How can a small helical protein cover a patch of greasy side chains while also satisfying the polar and charged groups among them? That is the problem posed by this site on a response regulatory domain-containing protein from unclassified Candidatus Omnitrophota. All structures and effects described here are a structural model's predictions, plausible but untested by experiment.

Target sequence: MRKILIIDDEVGVIRYYKKLLESEGYSVLTAKNAAEGNMAMLTARDIDLIMLDINMPQVDGVYMWDVIQEYNDKLKVLIFSVRNIEEQKRYLPLATDYFDKSQSVEILLNKVSSLLGSKKPETMRASS

Starting minibinder, 63 residues: MSEEQRRKLREIEELAREYTRQYRELFERAEKLPGEEREHMERVIRKAREVAFLGLDRELEAL

Here is the predicted structure of the unmutated complex.
Amino acid sequence: MRKILIIDDEVGVIRYYKKLLESEGYSVLTAKNAAEGNMAMLTARDIDLIMLDINMPQVDGVYMWDVIQEYNDKLKVLIFSVRNIEEQKRYLPLATDYFDKSQSVEILLNKVSSLLGSKKPETMRASS
Amino acid sequence: MSEEQRRKLREIEELAREYTRQYRELFERAEKLPGEEREHMERVIRKAREVAFLGLDRELEAL
């Protein structure tokens, strides 16, 4: 089961996306700020995707990004924000992908599925 | 100082103690890793700690 860490300071946003992604079969951890996000990342061993909001008070997502990259620069990071994607790319140009919260959740689910390579329980294994 | 400010200050102080304990534990775990892997994790833990305390400092400034 793929594991997603959501980092966002808005409780309603966290609850909404957590329920949405759990309904799609993902395991979801949440953090309301960078400090909680870093702690969750450093104590869990199997996070497959970080969904990182850049619009957090006090310590924004850029600070969290720096820690993530030092920890594991192969870890996939989806920036998700109320800012449009062009603005998000100006803040964090090297993130794996971007989602504008004003877009449909179908777009989010397609991006998450693409990043994680969602697959059914193995019923046939491809050699190679 | 208002009652709200005093309550927020107590919350910040409690978080500072909690962060200190949590990061000490992370450093203790890292000490068990071999050479280069230990050094790598210590760098990450230090960065994460800096970010956590920056957040508390900015909450103090907002009081």
């Amino acid at each position: 089961m793929r594991k997603i860490l959501i980092i966002d300071d808005e409780v309603g946003v966290i609850r909404y996306y957590k329920k949405l992604l759990e309904s799609e079969g993902y395991s979801v951890l949440t953090a309301k700020n960078a400090a909680e996000g870093n702690m969750a990342m450093l104590t869990a061993r199997d996070i497959d995707l970080i969904m990182l909001d850049i619009n957090m008070p006090q310590v924004d997502g850029v600070y969290m990004w720096d820690v993530i990259q030092e920890y594991n620069d192969k870890l996939k990071v989806l920036i998700f924000s109320v800012r449009n994607i062009e603005e998000q790319k100006r803040y964090l140009p090297l993130a794996t992908d971007y989602f504008d919260k004003s877009q449909s959740v179908e777009i989010l689910l397609n991006k998450v599925s693409s990043l994680l390579g969602s697959k059914k329980p193995e019923t046939m294994r491809a050699s190679s | 100082m208002s009652e709200e400010q005093r309550r927020k200050l107590r919350e910040i102080e409690e978080l500072a103690r909690e962060y200190t304990r949590q990061y000490r534990e992370l450093f203790e775990r890292a000490e068990k890793l071999p050479g280069e892997e230990r050094e790598h994790m210590e760098r990450v833990i230090r960065k994460a700690r800096e970010v956590a305390f920056l957040g508390l400092d900015r909450e103090l400034e907002a009081l």

The binder's first helix lies against target A35, M39 and L42, and its second runs from target E70 and Y71 to Q58. Each round mutates the parent sequence, the best design so far. Mutated residues always belong to the binder.

## Round 1: R43E and L54W

R43E reverses a charge paired with target E70, and L54W enlarges a leucine resting on target V59 and Y63. The pair is predicted to diminish binding greatly and is discarded. E43 now faces a like charge, W54 keeps only the Y63 contact, and binder R58 loses its hydrogen bond to that tyrosine. Repulsion, bulk or both could be responsible.

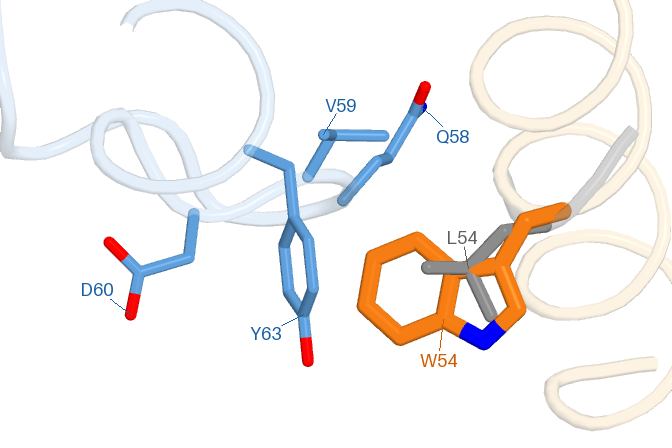
L54W beside target Q58, V59, D60 and Y63, with the old side chain gray, the new one orange and target residues blue. Here and below, any dashes link polar atoms that lie close in one sampled model; the text counts only contacts that most of the models share.

## Round 2: L15D and I45L

L15D and I45L replace two hydrophobic residues with no lasting target contact. Together they are predicted to boost binding, and both enter the parent sequence. D15 still has no partner, but L45 reaches target L42. Branching farther from the backbone may let leucine meet this greasy surface better, though the two mutations' effects cannot be separated.

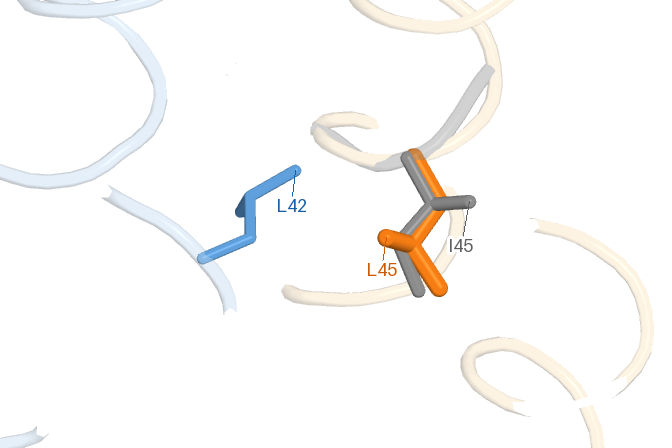
I45L beside target L42.

## Round 3: R43K and A48H

R43K changes the cation paired with target E70, while A48H puts a ring where a methyl meets target N38. Predicted binding diminishes sharply, so the parent stands. The binder can no longer be placed reliably. Histidine may be too large for this spot, but there are no trustworthy contacts to confirm it.

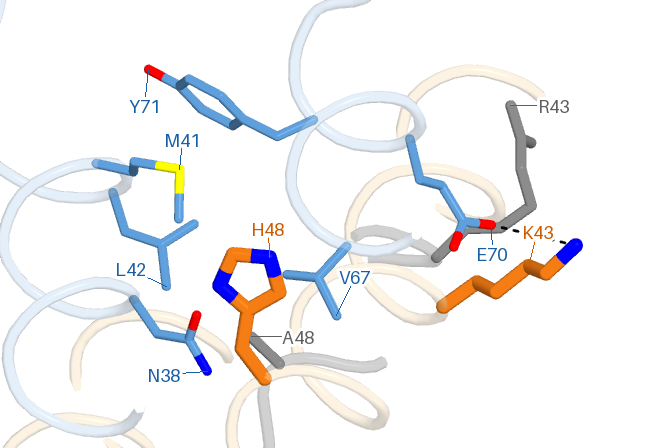
A48H and R43K among target residues including N38, L42, E70 and Y71.

## Round 4: E18R and E59A

E18R reverses a charge with no steady partner, and E59A trims a side chain lying against target Q58. Binding is predicted to stay about level, and neither is kept. R18 forms a salt bridge with target E36, which also gains a hydrogen bond from binder Y19, while A59 only grazes Q58. The new polar contacts may merely repay the cost of displacing water.

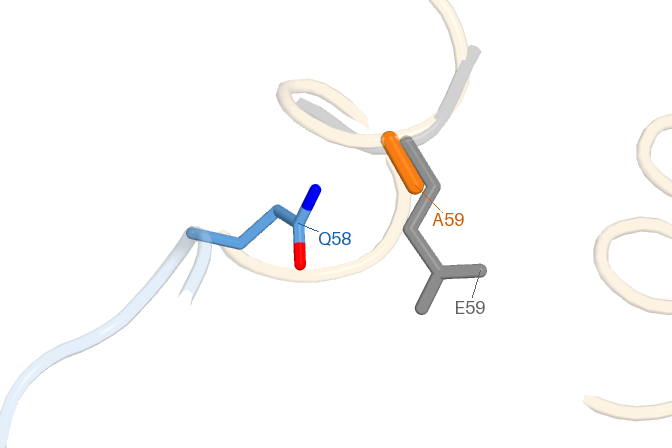
E59A beside target Q58.

## Round 5: M41V and A52M

M41V shortens the side chain on target Y71, and A52M lengthens the one on target A35. This is predicted to diminish binding, leaving the parent in place. V41 loses the tyrosine, although M52 keeps A35 and binder V51 gains target V67. Valine probably lacks the reach, and position 52 may have little use for extra bulk.

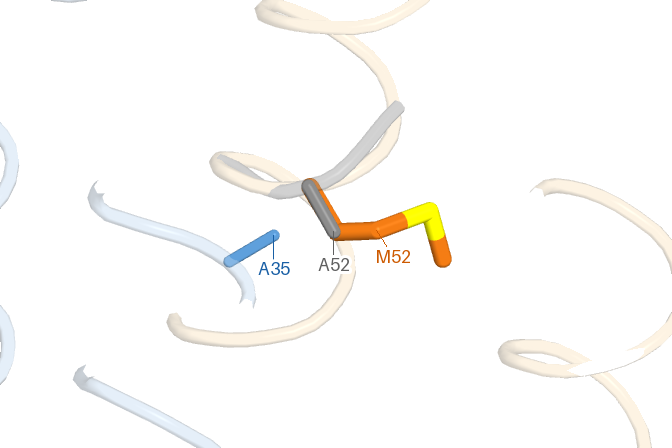
A52M beside target A35.

## Round 6: L26N and R58K

L26N alters a leucine touching target M39 and L42. R58K replaces an arginine that lies along target Q58 and hydrogen-bonds to its backbone. Binding is expected to diminish, and both are dropped. N26 scarcely reaches its partners, and K58 keeps the contact without the hydrogen bond. Binder L45 also loses target L42, and binder R29 sits near the like charge of target R45. Both nonpolar packing and polar pairing appear to suffer.

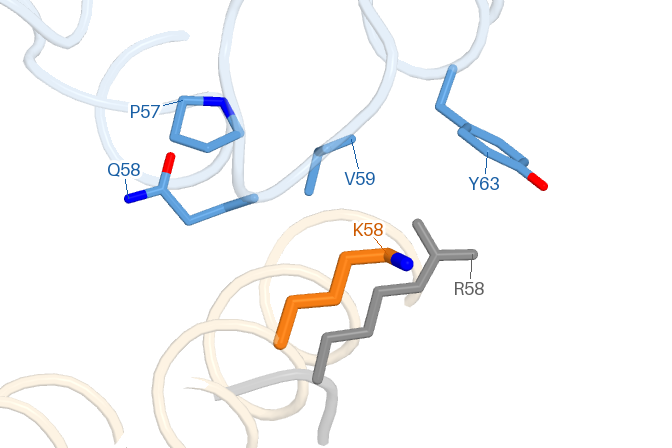
R58K beside target P57, Q58, V59 and Y63.

## Round 7: M41E and R43Q

M41E puts an acid where methionine meets target Y71, and R43Q neutralizes a partner of target E70. The prediction is greatly diminished binding, so the parent remains. No dependable arrangement of the complex emerges. Trading a greasy contact for negative charge, while removing a cation near E70, plausibly suits this acidic edge poorly.

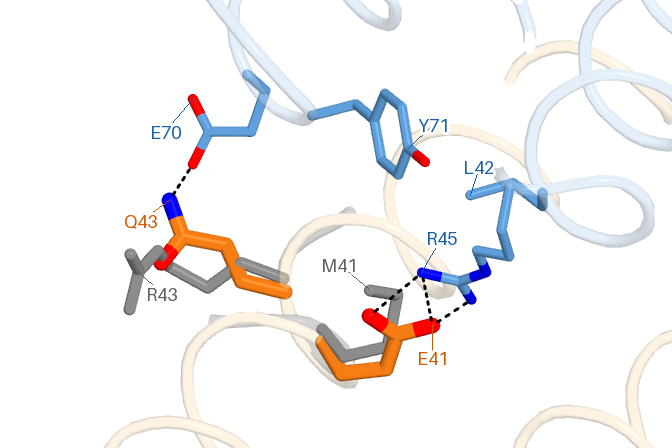
M41E and R43Q near target L42, R45, E70 and Y71.

## Round 8: H40L and K47D

H40L replaces a histidine hydrogen-bonded to the backbone of target E70, and K47D replaces a lysine that, in the current parent, lies against E70 in a salt bridge. These mutations are predicted to diminish binding severely and are set aside. The binder sits differently, with neither new residue in steady contact. Leucine's side chain cannot hydrogen-bond and aspartate cannot pair with a negative charge, so this end probably loses its anchorage.

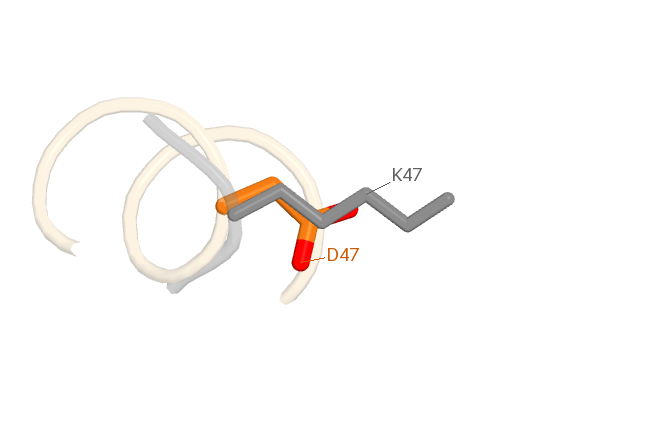
K47D, with the old binder overlaid on the new placement and no target residue near enough to draw.

## Round 9: Y23R and V44A

Y23R swaps the ring on target M39 for a cation, and V44A shrinks a valine set against target E70 and Y71. Modelled binding diminishes steeply, and the parent is retained. R23 hardly meets M39, and A44 holds only Y71. Binder Y19 picks up M39, while binder D15 pairs with target K32 but nears the like charge of target E36. The lost packing seems to outweigh any gains.

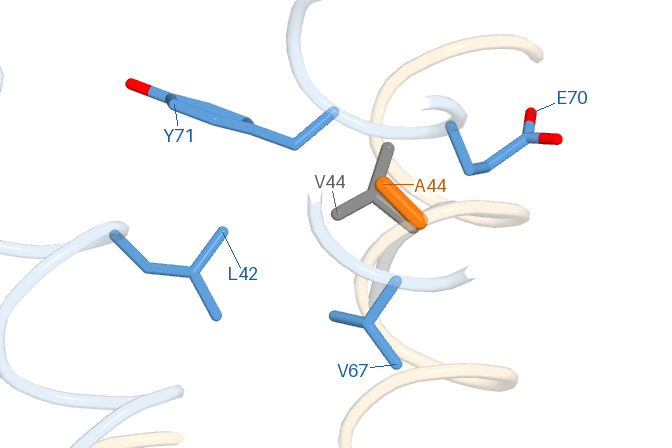
V44A among target L42, V67, E70 and Y71.

## Round 10: R43E and A52G

R43E again reverses the charge paired with target E70, now alongside A52G, which removes the methyl on target A35. Little change in binding is predicted, and the parent stays. Both new residues only brush the target, and binder M41 loses target Y71. Binder D15, Y19 and Y23 gain target K32, M39 and L42 respectively, perhaps compensating. The R43 salt bridge thus looks dispensable here, which casts suspicion on L54W in round 1, although the parent differed.

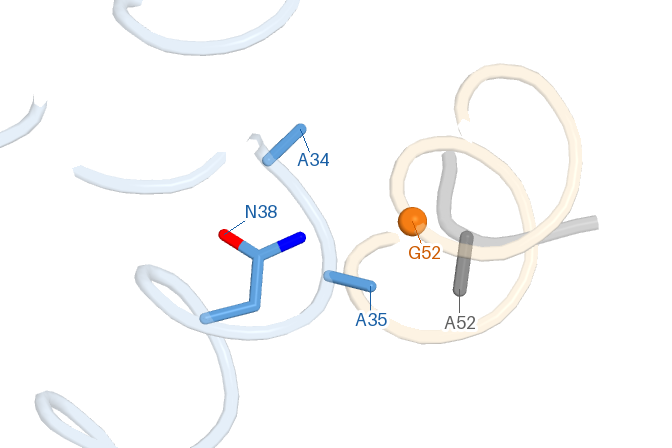
A52G beside target A34, A35 and N38.

## Round 11: H40R and V44I

H40R lengthens the residue bonded to the backbone of target E70, and V44I adds a carbon against target E70 and Y71. The combination is predicted to diminish binding and is not adopted. R40 bonds to the Y71 backbone instead, and I44 keeps both partners, but binder M41 loses Y71. Isoleucine may crowd that methionine away.

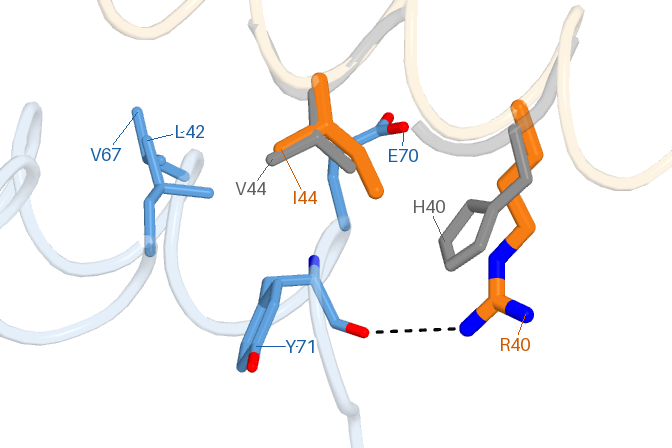
V44I and H40R near target L42, V67, E70 and Y71.

## Round 12: V44I and K47L

V44I again enlarges the valine on target E70 and Y71, while K47L replaces the lysine salt-bridged to E70. Diminished binding is predicted, so the parent carries on. I44 keeps its contacts, and L47 touches E70 without pairing charges. Binder M41 loses Y71 once more, consistent with crowding, though the missing salt bridge may also matter.

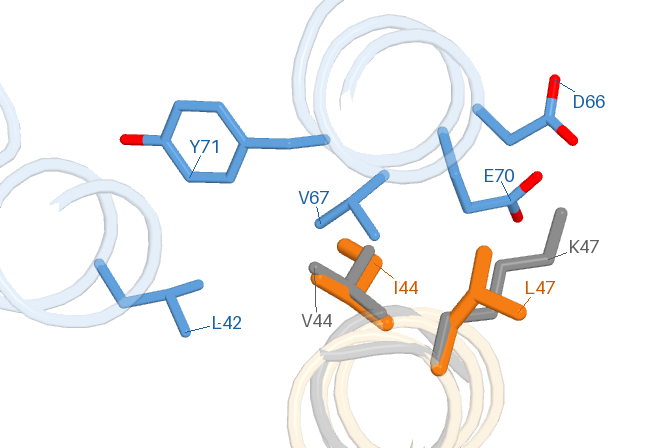
V44I and K47L near target L42, D66, V67, E70 and Y71.

## Round 13: L26F and V44N

L26F enlarges the leucine on target M39 and L42, and V44N makes the residue on target E70 and Y71 polar. Binding is predicted to diminish greatly, and neither survives. The binder shifts, leaving both without steady contacts. The rigid ring may fit poorly, and an amide is costly to bury without hydrogen-bond partners.

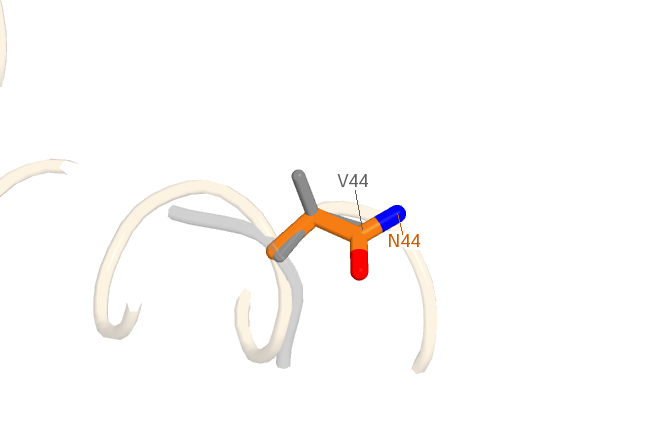
V44N, with the old binder superimposed on the new placement and no target residue within drawing range.

## Round 14: R17E and P34G

R17E reverses a charge on the first helix, and P34G replaces a loop proline. Neither original residue steadily touches the target. The pair is predicted to boost binding and joins the parent sequence. The new residues make no steady contact either, but binder H40 gains a hydrogen bond to the backbone of target Y71. A freer loop or altered overall charge might help, but the contacts do not settle the cause.

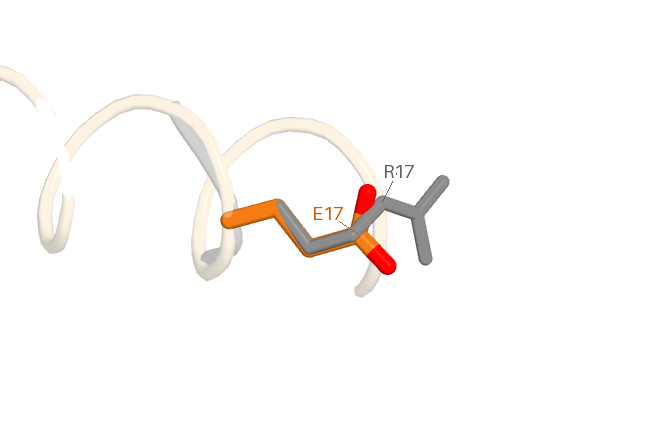
R17E, with no target residue close enough to show.

## Round 15: K8R and E18R

K8R and E18R put arginine at two positions without lasting target contacts. Predicted binding is essentially unchanged, as is the parent. R18 again pairs with target E36, while binder H40 loses its bond to target Y71, so gain and loss may cancel.

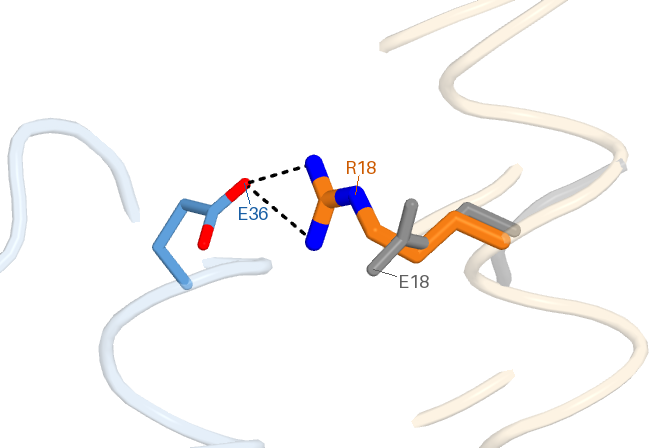
E18R beside target E36.

## Round 16: L45E and V51F

L45E puts a charge where leucine meets target L42, and V51F enlarges the valine on target Y63. They are expected to diminish binding drastically and are rejected. The model finds no convincing placement. A buried acid or an oversized ring would each be a reasonable cause.

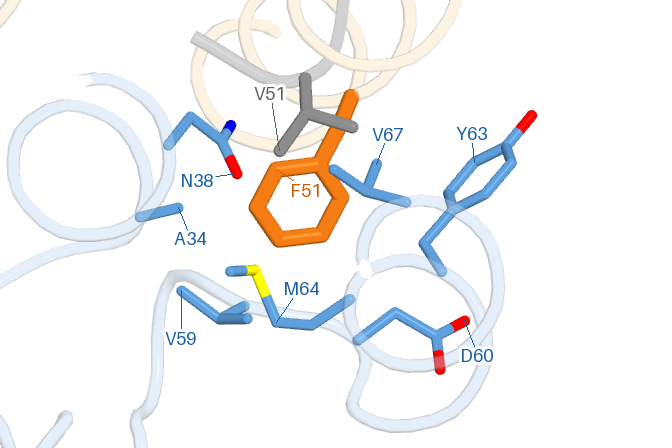
V51F among target residues including N38, V59, Y63 and V67.

## Round 17: E18R and R24K

E18R returns with the conservative R24K, both at positions lacking steady target partners. Binding is predicted to hold about even, and neither is carried forward. K24 stays out of contact, and R18 bridges to target E36. This salt bridge has now brought no clear benefit in any pairing, perhaps because water solvates the separate charges about as well.

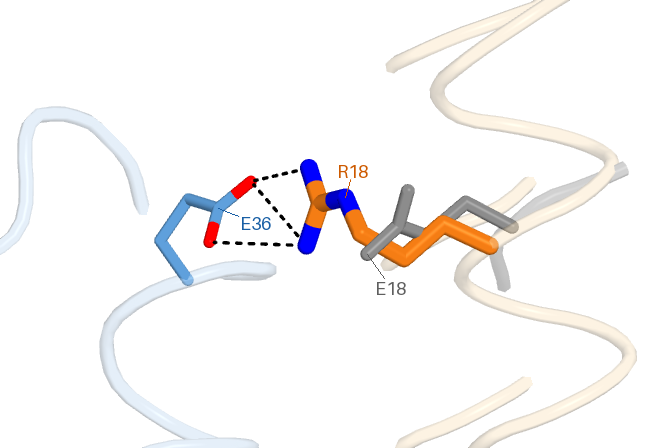
E18R with target E36.

## Round 18: E50G and E59Q

E50G removes a side chain with no steady contact, and E59Q neutralizes the one against target Q58. No appreciable change in binding is predicted, so the parent is kept. Q59 still touches Q58, while binder H40 loses its bond to target Y71. Neither the two acids nor that bond appears essential.

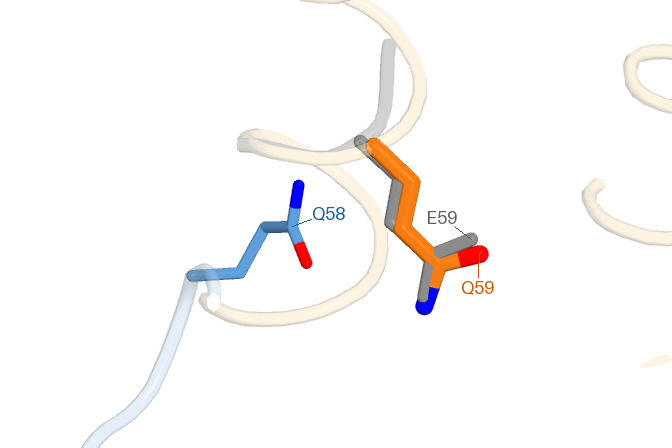
E59Q beside target Q58.

## The design and the site

The best design overall carries L15D, R17E, P34G and I45L. It is predicted to bind better than the start, with a confidently modelled interface.

Final sequence: MSEEQRRKLREIEEDAEEYTRQYRELFERAEKLGGEEREHMERVLRKAREVAFLGLDRELEAL

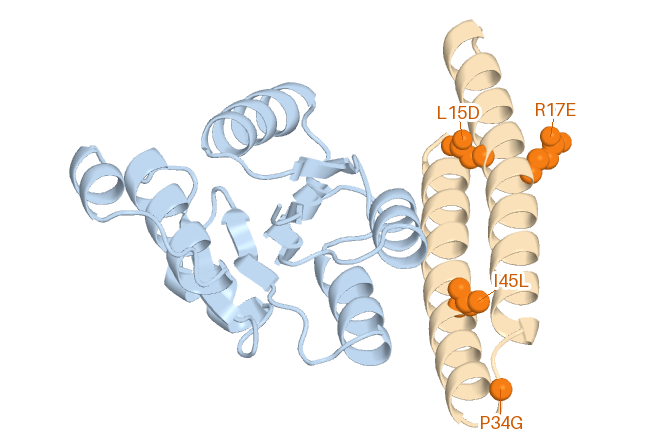
The final complex, with the target pale blue, the binder pale orange and side chains that differ from the start as orange spheres.

Because mutations came in pairs, preferences at single positions are inferences. The predictions favor a closely fitted nonpolar core: binder Y23 and L26 on target M39, leucines 26 and 45 on target L42, and a long M41 and compact V44 on target Y71. Along the second helix, they favor small residues at binder positions 48 and 52, facing target N38 and A35, and moderate aliphatic ones at 51 and 54, facing target Y63.

At the edges, they favor hydrogen-bond donors, binder H40 and R58, for the backbone of target E70 and Q58, and a cation at binder position 47 near E70. Charge at binder positions 18 and 59, and in one setting 43, seems more negotiable. The changes to avoid are extra bulk in the core, polar or charged replacements for its hydrophobic residues, and shorter side chains at binder positions 41 and 44.